The target was the FeS cluster biogenesis domain-containing protein of Paucilactobacillus suebicus: MVKMKLTVSKEAAKYIENHLNHPNQKLLLSYDDGVGPFSKVGVCSLDTAFQIIAVSKELPTPDYDAKLESNIGEFEYKAYSKAYLGENLRLDLNEKYKTLSLSSEEETLDSSIVLLDLTGNTEEFV

The starting binder was a nanobody, numbered here sequentially along its chain: QVQLVESGGGLVQAGGSLRLSCAASERISDYYAMGWFRQAPGKEREFVAAIKIVLDSTDYADSVKGRFTISRDNNKNTISLQMNSLKPEDTAVYYCAANRNFFSSIKSEDYDHWGQGTQVTVSS

Co-folded model of the target and the binder:
């Protein structure tokens, strides 16, 4: 049975590494339910809204109960959001606008993913 | 679960060269980083070299810069460590390691998978 997999482009991986350079992080692929300030920003006609969130590796994230393998490591995600994904996902970087996009084989899922670093323990201790 | 098998160790005189290889049972493109660590008797395991697979960039310990070169072989699903100008201080068991954890290539605690090691002995 084919598992879901995310392929992150070299450019996207470099972008993420440059913005999330903290040890002992884990990554969440978080579905935005369409509520709040992000659901209205410029792209509402095109996409399902997702966020990439970095948190401390030790932080319990029980609501993120599914795992997504990728070429840059594992992402945790909420299993119910699987319905909005596909089996072969890509994360790419638009170099001109410096925005991450998530797509499946058939369509763009989110053309401007918000990248959040909530690994406050590292930031709060500086 | 990936298995890593080192090869290429042995006895060599100071000033000589060796090439270590590490064969992976899974595609190396599925890992963020792979690297080499070494441990001499009575000492802690230390970082030698790593390659970030996705980024295609390399890191080296200061003690080996300019002498050692890490590379990957896409056709053989391996990484290699070319060791030139060897010194008696390079004598150690060399371990191949693989890391799926984003953000780290030099800390041993961040590597999830380890080979069993290959002995390198450099005689004076």
């Amino acid at each position: 049975m084919v598992k879901m997999k995310l392929t992150v482009s070299k450019e996207a991986a470099k972008y993420i590494e440059n913005h999330l350079n903290h040890p002992n992080q884990k990554l969440l692929l978080s579905y935005d339910d369409g509520v709040g300030p992000f659901s209205k920003v410029g792209v509402c006609s095109l996409d399902t809204a997702f966020q990439i969130i970095a948190v401390s590796k030790e932080l319990p994230t029980p609501d993120y109960d599914a795992k997504l393998e990728s070429n840059i490591g594992e992402f945790e995600y909420k299993a119910y959001s699987k319905a909005y994904l596909g089996e072969n996902l890509r994360l790419d970087l638009n170099e001109k606008y410096k925005t991450l996009s998530l797509s499946s084989e058939e369509e763009t899922l989110d053309s401007s993913i918000v990248l959040l670093d909530l690994t406050g323990n590292t930031e709060e201790f500086v | 679960q990936v298995q890593l098998v080192e090869s290429g160790g042995g006895l060599v005189q100071a000033g000589g060269s060796l090439r270590l290889s590490c064969a992976a049972s899974e595609r190396i493109s599925d890992y963020y980083a792979m690297g080499w660590f070494r441990q001499a008797p009575g000492k802690e395991r230390e970082f030698v070299a790593a390659i970030k697979i996705v980024l295609d960039s390399t890191d080296y310990a200061d003690s080996v810069k300019g002498r050692f070169t890490i590379s990957r072989d896409n056709n053989k699903n391996t990484i290699s460590l070319q060791m030139n100008s060897l010194k008696p201080e390079d004598t150690a068991v060399y371990y191949c390691a693989a890391n799926r954890n984003f953000f780290s290539s030099i800390k041993s605690e961040d590597y999830d998978h380890w080979g069993q090691g290959t002995q390198v002995t450099v005689s004076s």

Every structure and every effect on binding was predicted by computation, not measured.

Swapped into the starting design, our first reference, the D30G, Y31R, N101Y and F102L changes impaired predicted binding. In the binder's CDR1, Asp30 had formed a salt bridge with the target's Lys5, while the other three residues had only grazed the target. The variant could not be placed with confidence, so the cause stayed unclear, and the reference was kept.

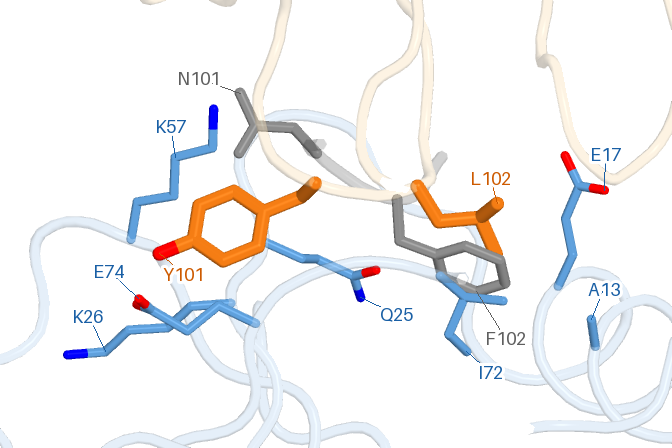
F102L and N101Y, with old side chains in gray, new ones in orange and target residues, including Glu17, Lys57 and Ile72, in blue. In every panel, a dashed line is a polar contact in that particular model; some don't hold up in repeat predictions, and the text doesn't count them.

Next to the reference, the variant with S29D, D56E, N101Q and F102S was predicted to bind better. In CDR2, Glu56 made a salt bridge with the target's helical Lys10, which the shorter aspartate had hardly reached. In CDR3, Gln101 formed a backbone hydrogen bond with target Glu74, and Ser102 and Asp110 both engaged target Lys57. Together these polar contacts apparently outweighed a lost hydrogen bond from binder Tyr32 to target Glu17. This variant became the reference.

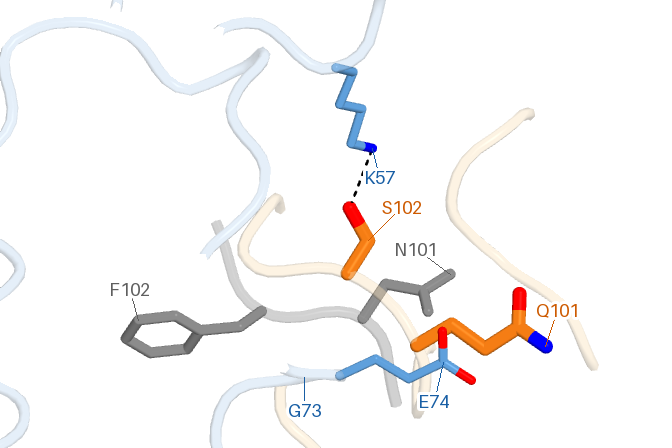
F102S and N101Q near target Lys57, Gly73 and Glu74, with the old binder laid onto the new pose.

In terms of predicted binding, L55R and F103Y made the binder far inferior to the reference. Binder Leu55 had rested on Ala13, Lys14 and Glu17 of the target's helix, and binder Phe103 on target Ile16, Glu17 and Ile72. Both changes put polar groups where nonpolar side chains had packed, which may have hurt, but no reliable pose emerged to confirm it.

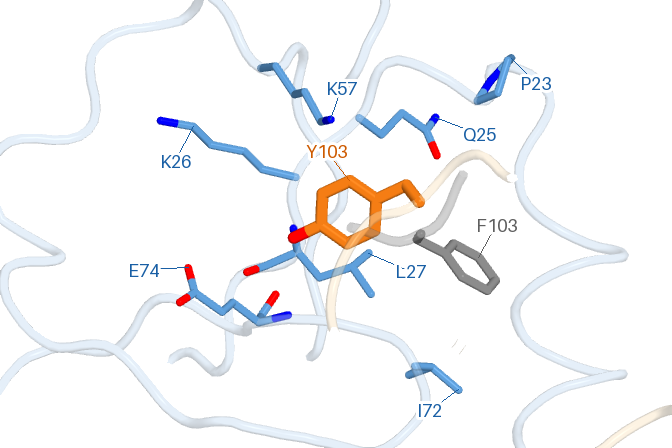
F103Y near target Gln25, Leu27 and Ile72, with the variant laid onto the earlier pose.

Once Y32F and V54Y were made, the binder was expected to grip the target far more loosely than the reference did. Its Tyr32 had lain against target Ile72, and its Val54 against target Ala13. One change removed a hydroxyl, and the other put a large ring where a compact side chain had fitted. Crowding was plausible, though the modelled complex was too uncertain to show it.

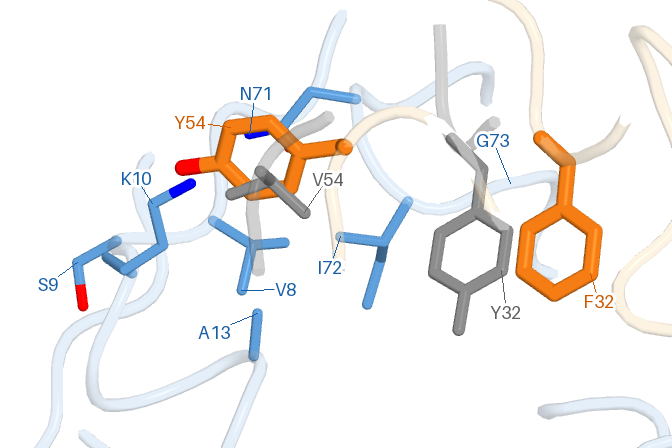
V54Y and Y32F beside target Lys10, Ala13 and Ile72.

After Y32I and V54K, the binder showed a large predicted loss in affinity relative to the reference. The same two contacts were at stake, and again no dependable pose was found. Position 32 lost its aromatic ring, while lysine at 54 presumably suited neither the target's nonpolar Ala13 nor its positively charged Lys10 nearby.

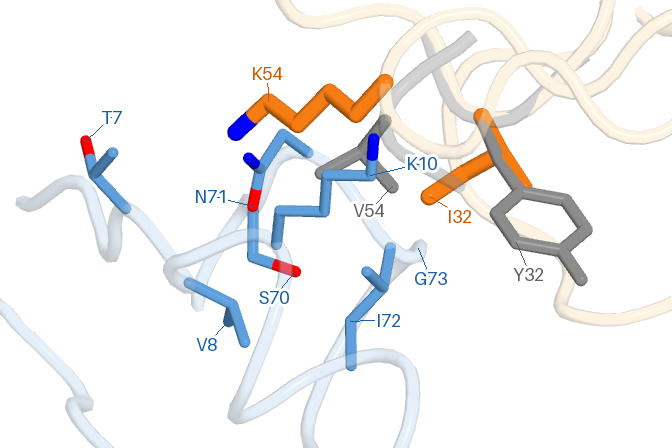
V54K and Y32I near target Lys10, Asn71 and Ile72, with the variant laid onto the earlier pose.

The bottom line on S102I and F103M was greatly improved predicted binding. The binder shifted, and the two CDR3 positions traded roles. Ser102 had hydrogen-bonded to target Lys57, whereas Ile102 nestled among target Ala13, Ile16, Glu17, Leu20 and Ile72 and made a backbone hydrogen bond with Ile72. Met103 withdrew from the phenylalanine's old site and merely brushed target Glu17.

Elsewhere, binder Tyr32 regained its bond to target Glu17, and binder Arg100 paired its backbone with target Gly73, although the bonds to target Glu74 and Lys57 were lost. Burying a branched hydrophobic side chain between the target's helix and strand was a likely source of the gain, but neither change was tested alone. Both went into the new reference.

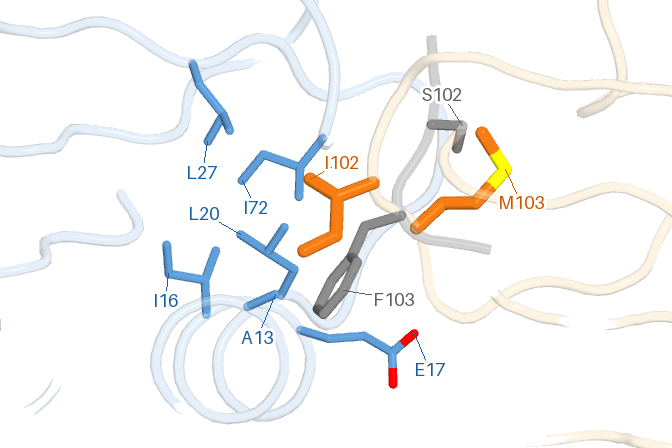
S102I and F103M by target Ile16, Glu17, Leu20 and Ile72, with the old binder laid onto the new pose.

Introduced into this reference, the Y32Q and I102F changes severely impaired modelled binding. Glutamine could still form hydrogen bonds but had no ring to lay on target Ile72, and phenylalanine was bulkier and flatter than the isoleucine between helix and strand. Without a trustworthy pose, the contacts could not say which mattered more.

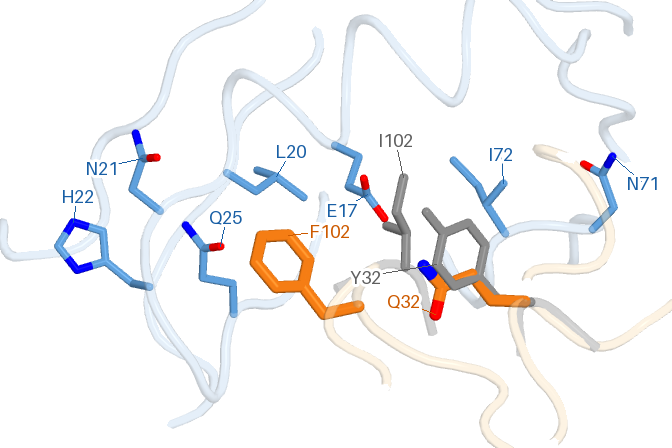
I102F and Y32Q near target Glu17, Leu20 and Ile72, with the variant laid onto the earlier pose.

Compared with the reference, the Y31T and Y32F variant was predicted to bind far worse. Binder Tyr31 had only skimmed target Asn71, and threonine made no lasting contact. Phe32, lacking the hydroxyl, lost the hydrogen bond to target Glu17 and most of the packing on target Ile72. This suggested that tyrosine served to link helix and strand, though the change at 31 may also have contributed.

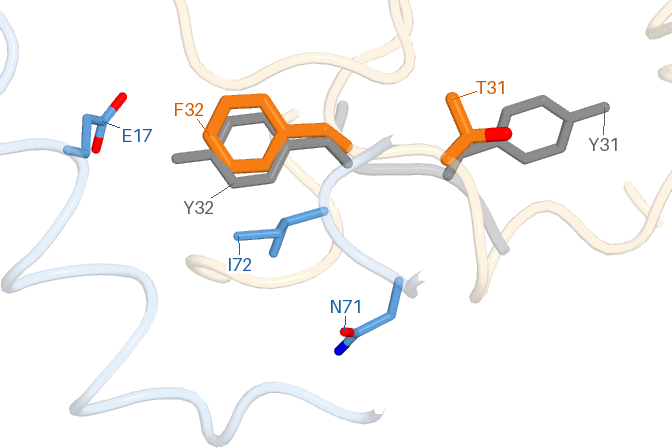
Y32F and Y31T beside target Glu17, Asn71 and Ile72.

As for binding the target, D30E and Y32Q left the binder far inferior to the reference in the prediction, with no credible pose. Its Asp30 had held no steady contact in this reference, so suspicion fell mainly on the loss of Tyr32 and its hold on target Glu17 and Ile72.

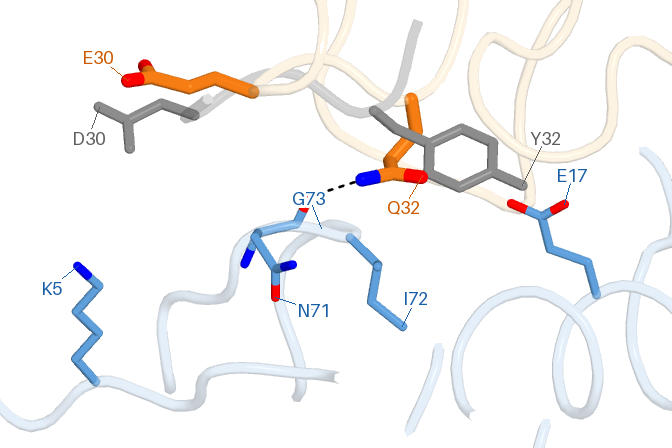
Y32Q and D30E near target Lys5, Glu17 and Ile72.

With D29S and I102F in place, the binder was expected to hold the target much more loosely than the reference did. Position 29 remained peripheral. Phe102 kept the backbone bond to target Ile72 but packed only against target Ile16 and Glu17, giving up Ala13, Leu20 and Ile72, and binder Gln101 came off target Gly73. The site appeared to need the shape of isoleucine as well as its hydrophobicity.

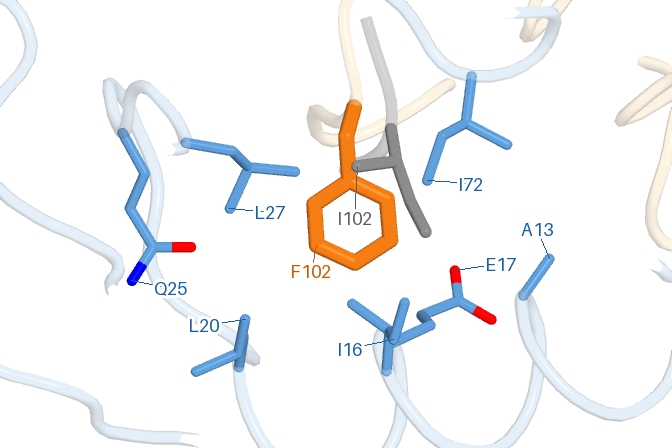
I102F among target Ile16, Glu17, Leu20 and Ile72.

After R100K and D110Y, the binder showed a computed gain in affinity over the reference. Lys100 preserved the bond to target Gly73, which ran between backbones and needed no particular side chain. Asp110 had made no stable contact, whereas Tyr110 packed against target Pro23. Aromatic rings sit well on proline, so this was the likelier contributor, and both changes were carried forward as the reference.

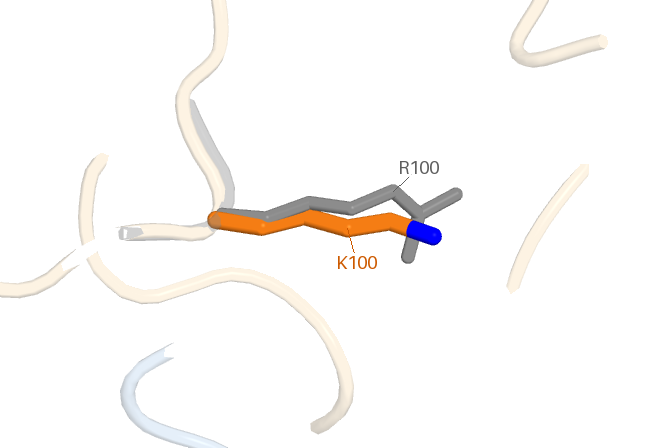
R100K, with no target residue close enough to be drawn.

The upshot of Y31F and M103S was essentially unaffected predicted binding, and the reference stayed. Before and after, binder position 31 only grazed target Asn71, and position 103 only grazed target Glu17 and Pro23. Such light contacts probably left little to lose.

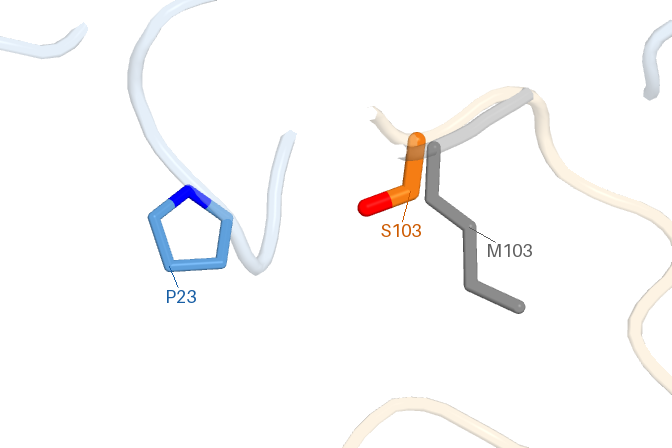
M103S beside target Pro23.

Swapped into the reference, the L55W, E56D, K100H and Y110W changes sharply weakened predicted binding. The pose moved, and Trp55 lay on target Lys10, Ala13 and Ile72, where leucine had covered Ala13 and Lys14. The shorter Asp56 lost the salt bridge to target Lys10, and His100 lost the backbone bond to target Gly73. Trp110 spread over target Leu20 through Pro23, but broader packing apparently could not replace those specific bonds.

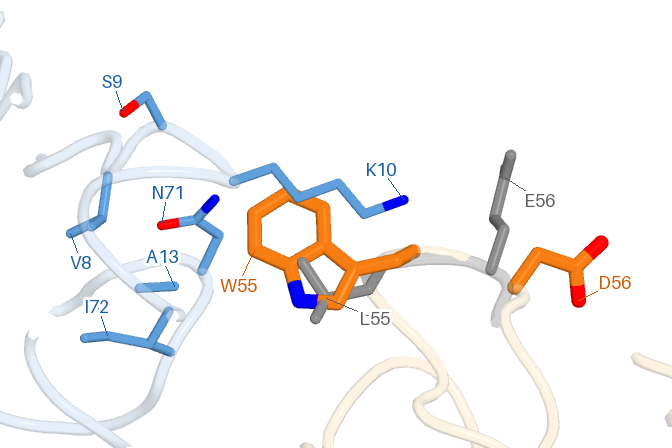
L55W and E56D near target Lys10, Ala13 and Ile72, with the old binder laid onto the new pose.

Next to the reference, the D30S and Y31F variant was predicted to bind about equally well, and it was not adopted. Ser30 gave up the salt bridge with target Lys5, and Phe31 made no steady contact. Meanwhile, binder Ser104, Tyr110 and Glu109 gained contacts with target Leu20, Asn21 and Pro23, respectively. Either the bridge was worth little or these gains offset it.

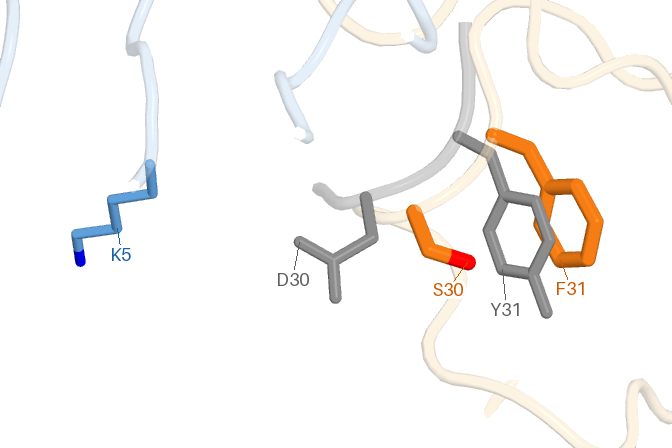
D30S and Y31F beside target Lys5.

In terms of modelled binding, D30N, V54I, E56K and Y110S made the binder far inferior to the reference. The salt bridges to target Lys5 and Lys10 disappeared, and Lys56 would presumably have repelled the lysine that glutamate had attracted. Ile54 touched target Asn71 instead of Ala13, and the small Ser110 scarcely reached target Pro23. With so many losses, no single change could be blamed.

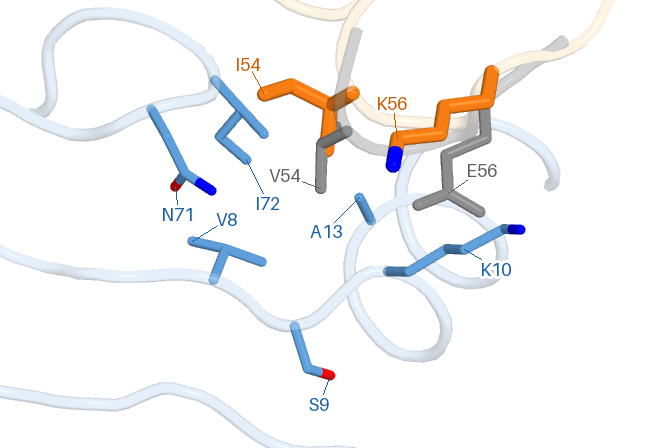
V54I and E56K near target Lys10, Ala13 and Asn71.

Once D29N, D30E, K52D and L55R were made, the binder's predicted grip was far looser than that of the reference. In CDR2, Lys52 had formed a salt bridge with target Glu17, and Leu55 had packed on target Ala13 and Lys14. The replacements would have set like charges together at both sites, although repulsion remained an inference because the variant could not be reliably placed.

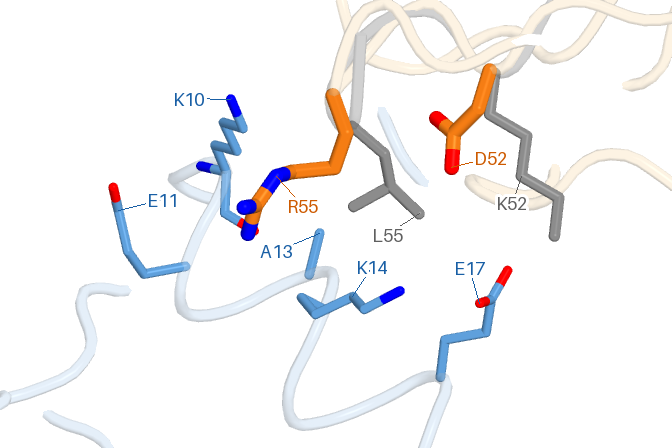
L55R and K52D near target Ala13, Lys14 and Glu17, with the variant laid onto the earlier pose.

After N99R and M103S, the binder showed rough parity with the reference in predicted affinity. Neither asparagine nor arginine at 99 engaged the target steadily. Ser103 added a hydrogen bond to the backbone of target Pro23 without evident benefit, and neither change was kept.

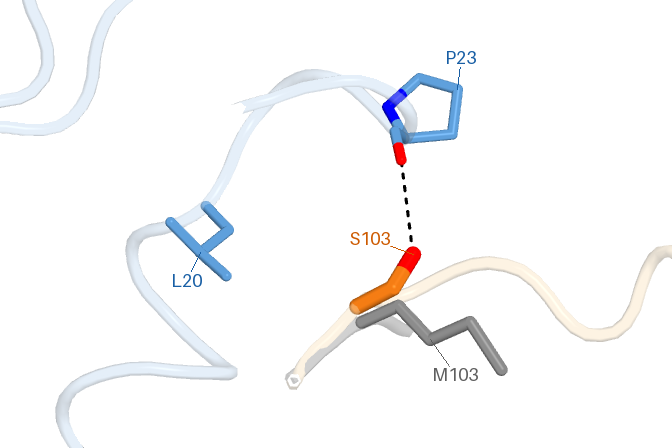
M103S beside target Leu20 and Pro23.

The bottom line on Y32V and E56R was much poorer predicted binding. Valine offered neither the tyrosine's ring for target Ile72 nor its hydroxyl for target Glu17, and arginine reversed the charge facing target Lys10. Either could have been costly, and no convincing pose was available to tell them apart.

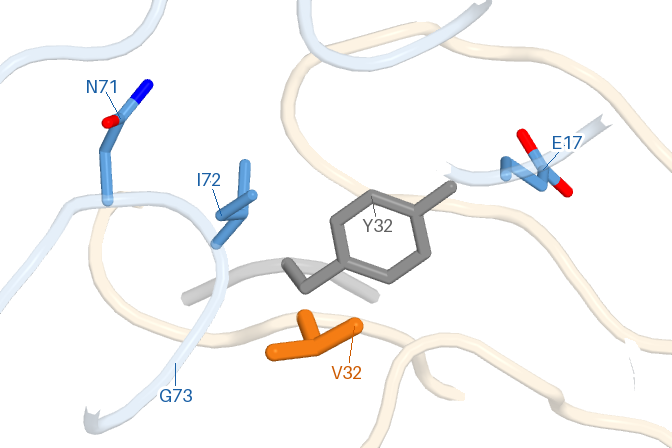
Y32V near target Glu17, Asn71 and Ile72.

The best design overall carried S29D, D56E, R100K, N101Q, F102I, F103M and D110Y. It was predicted to bind far better than the start, with moderate confidence in its interface.

Its sequence was: QVQLVESGGGLVQAGGSLRLSCAASERIDDYYAMGWFRQAPGKEREFVAAIKIVLESTDYADSVKGRFTISRDNNKNTISLQMNSLKPEDTAVYYCAANKQIMSSIKSEYYDHWGQGTQVTVSS

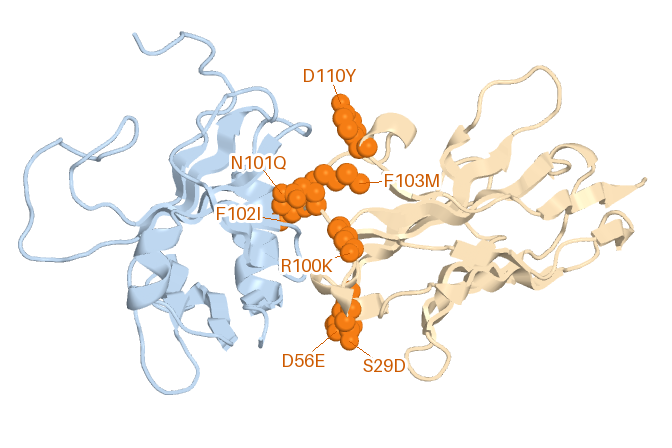
The whole final complex, with the target in pale blue, the binder in pale orange and side chains that differ from the start as orange spheres.

The predictions favored a binder that spanned the target's helix and the strand around its Ile72. At the centre they favored isoleucine at binder position 102, against target Ile16, Glu17, Leu20 and Ile72, with binder residues 100 to 102 hydrogen-bonded to the strand's backbone. Binder Tyr32 linked target Glu17 to Ile72, and every variant that replaced it fared far worse, though always alongside another change.

Along the helix, the favored binder had aliphatic Val54 and Leu55 over target Ala13, a positive Lys52 facing target Glu17, and a negative Glu56 long enough to reach target Lys10. At the edge, it laid Tyr110 on target Pro23. Binder positions 30, 31 and 99, and 103 once Ile102 was present, tolerated some change. The predictions disfavored variants with large rings at 54, 55 or 102, positive charges at 54, 55 or 56, or an acid at 52.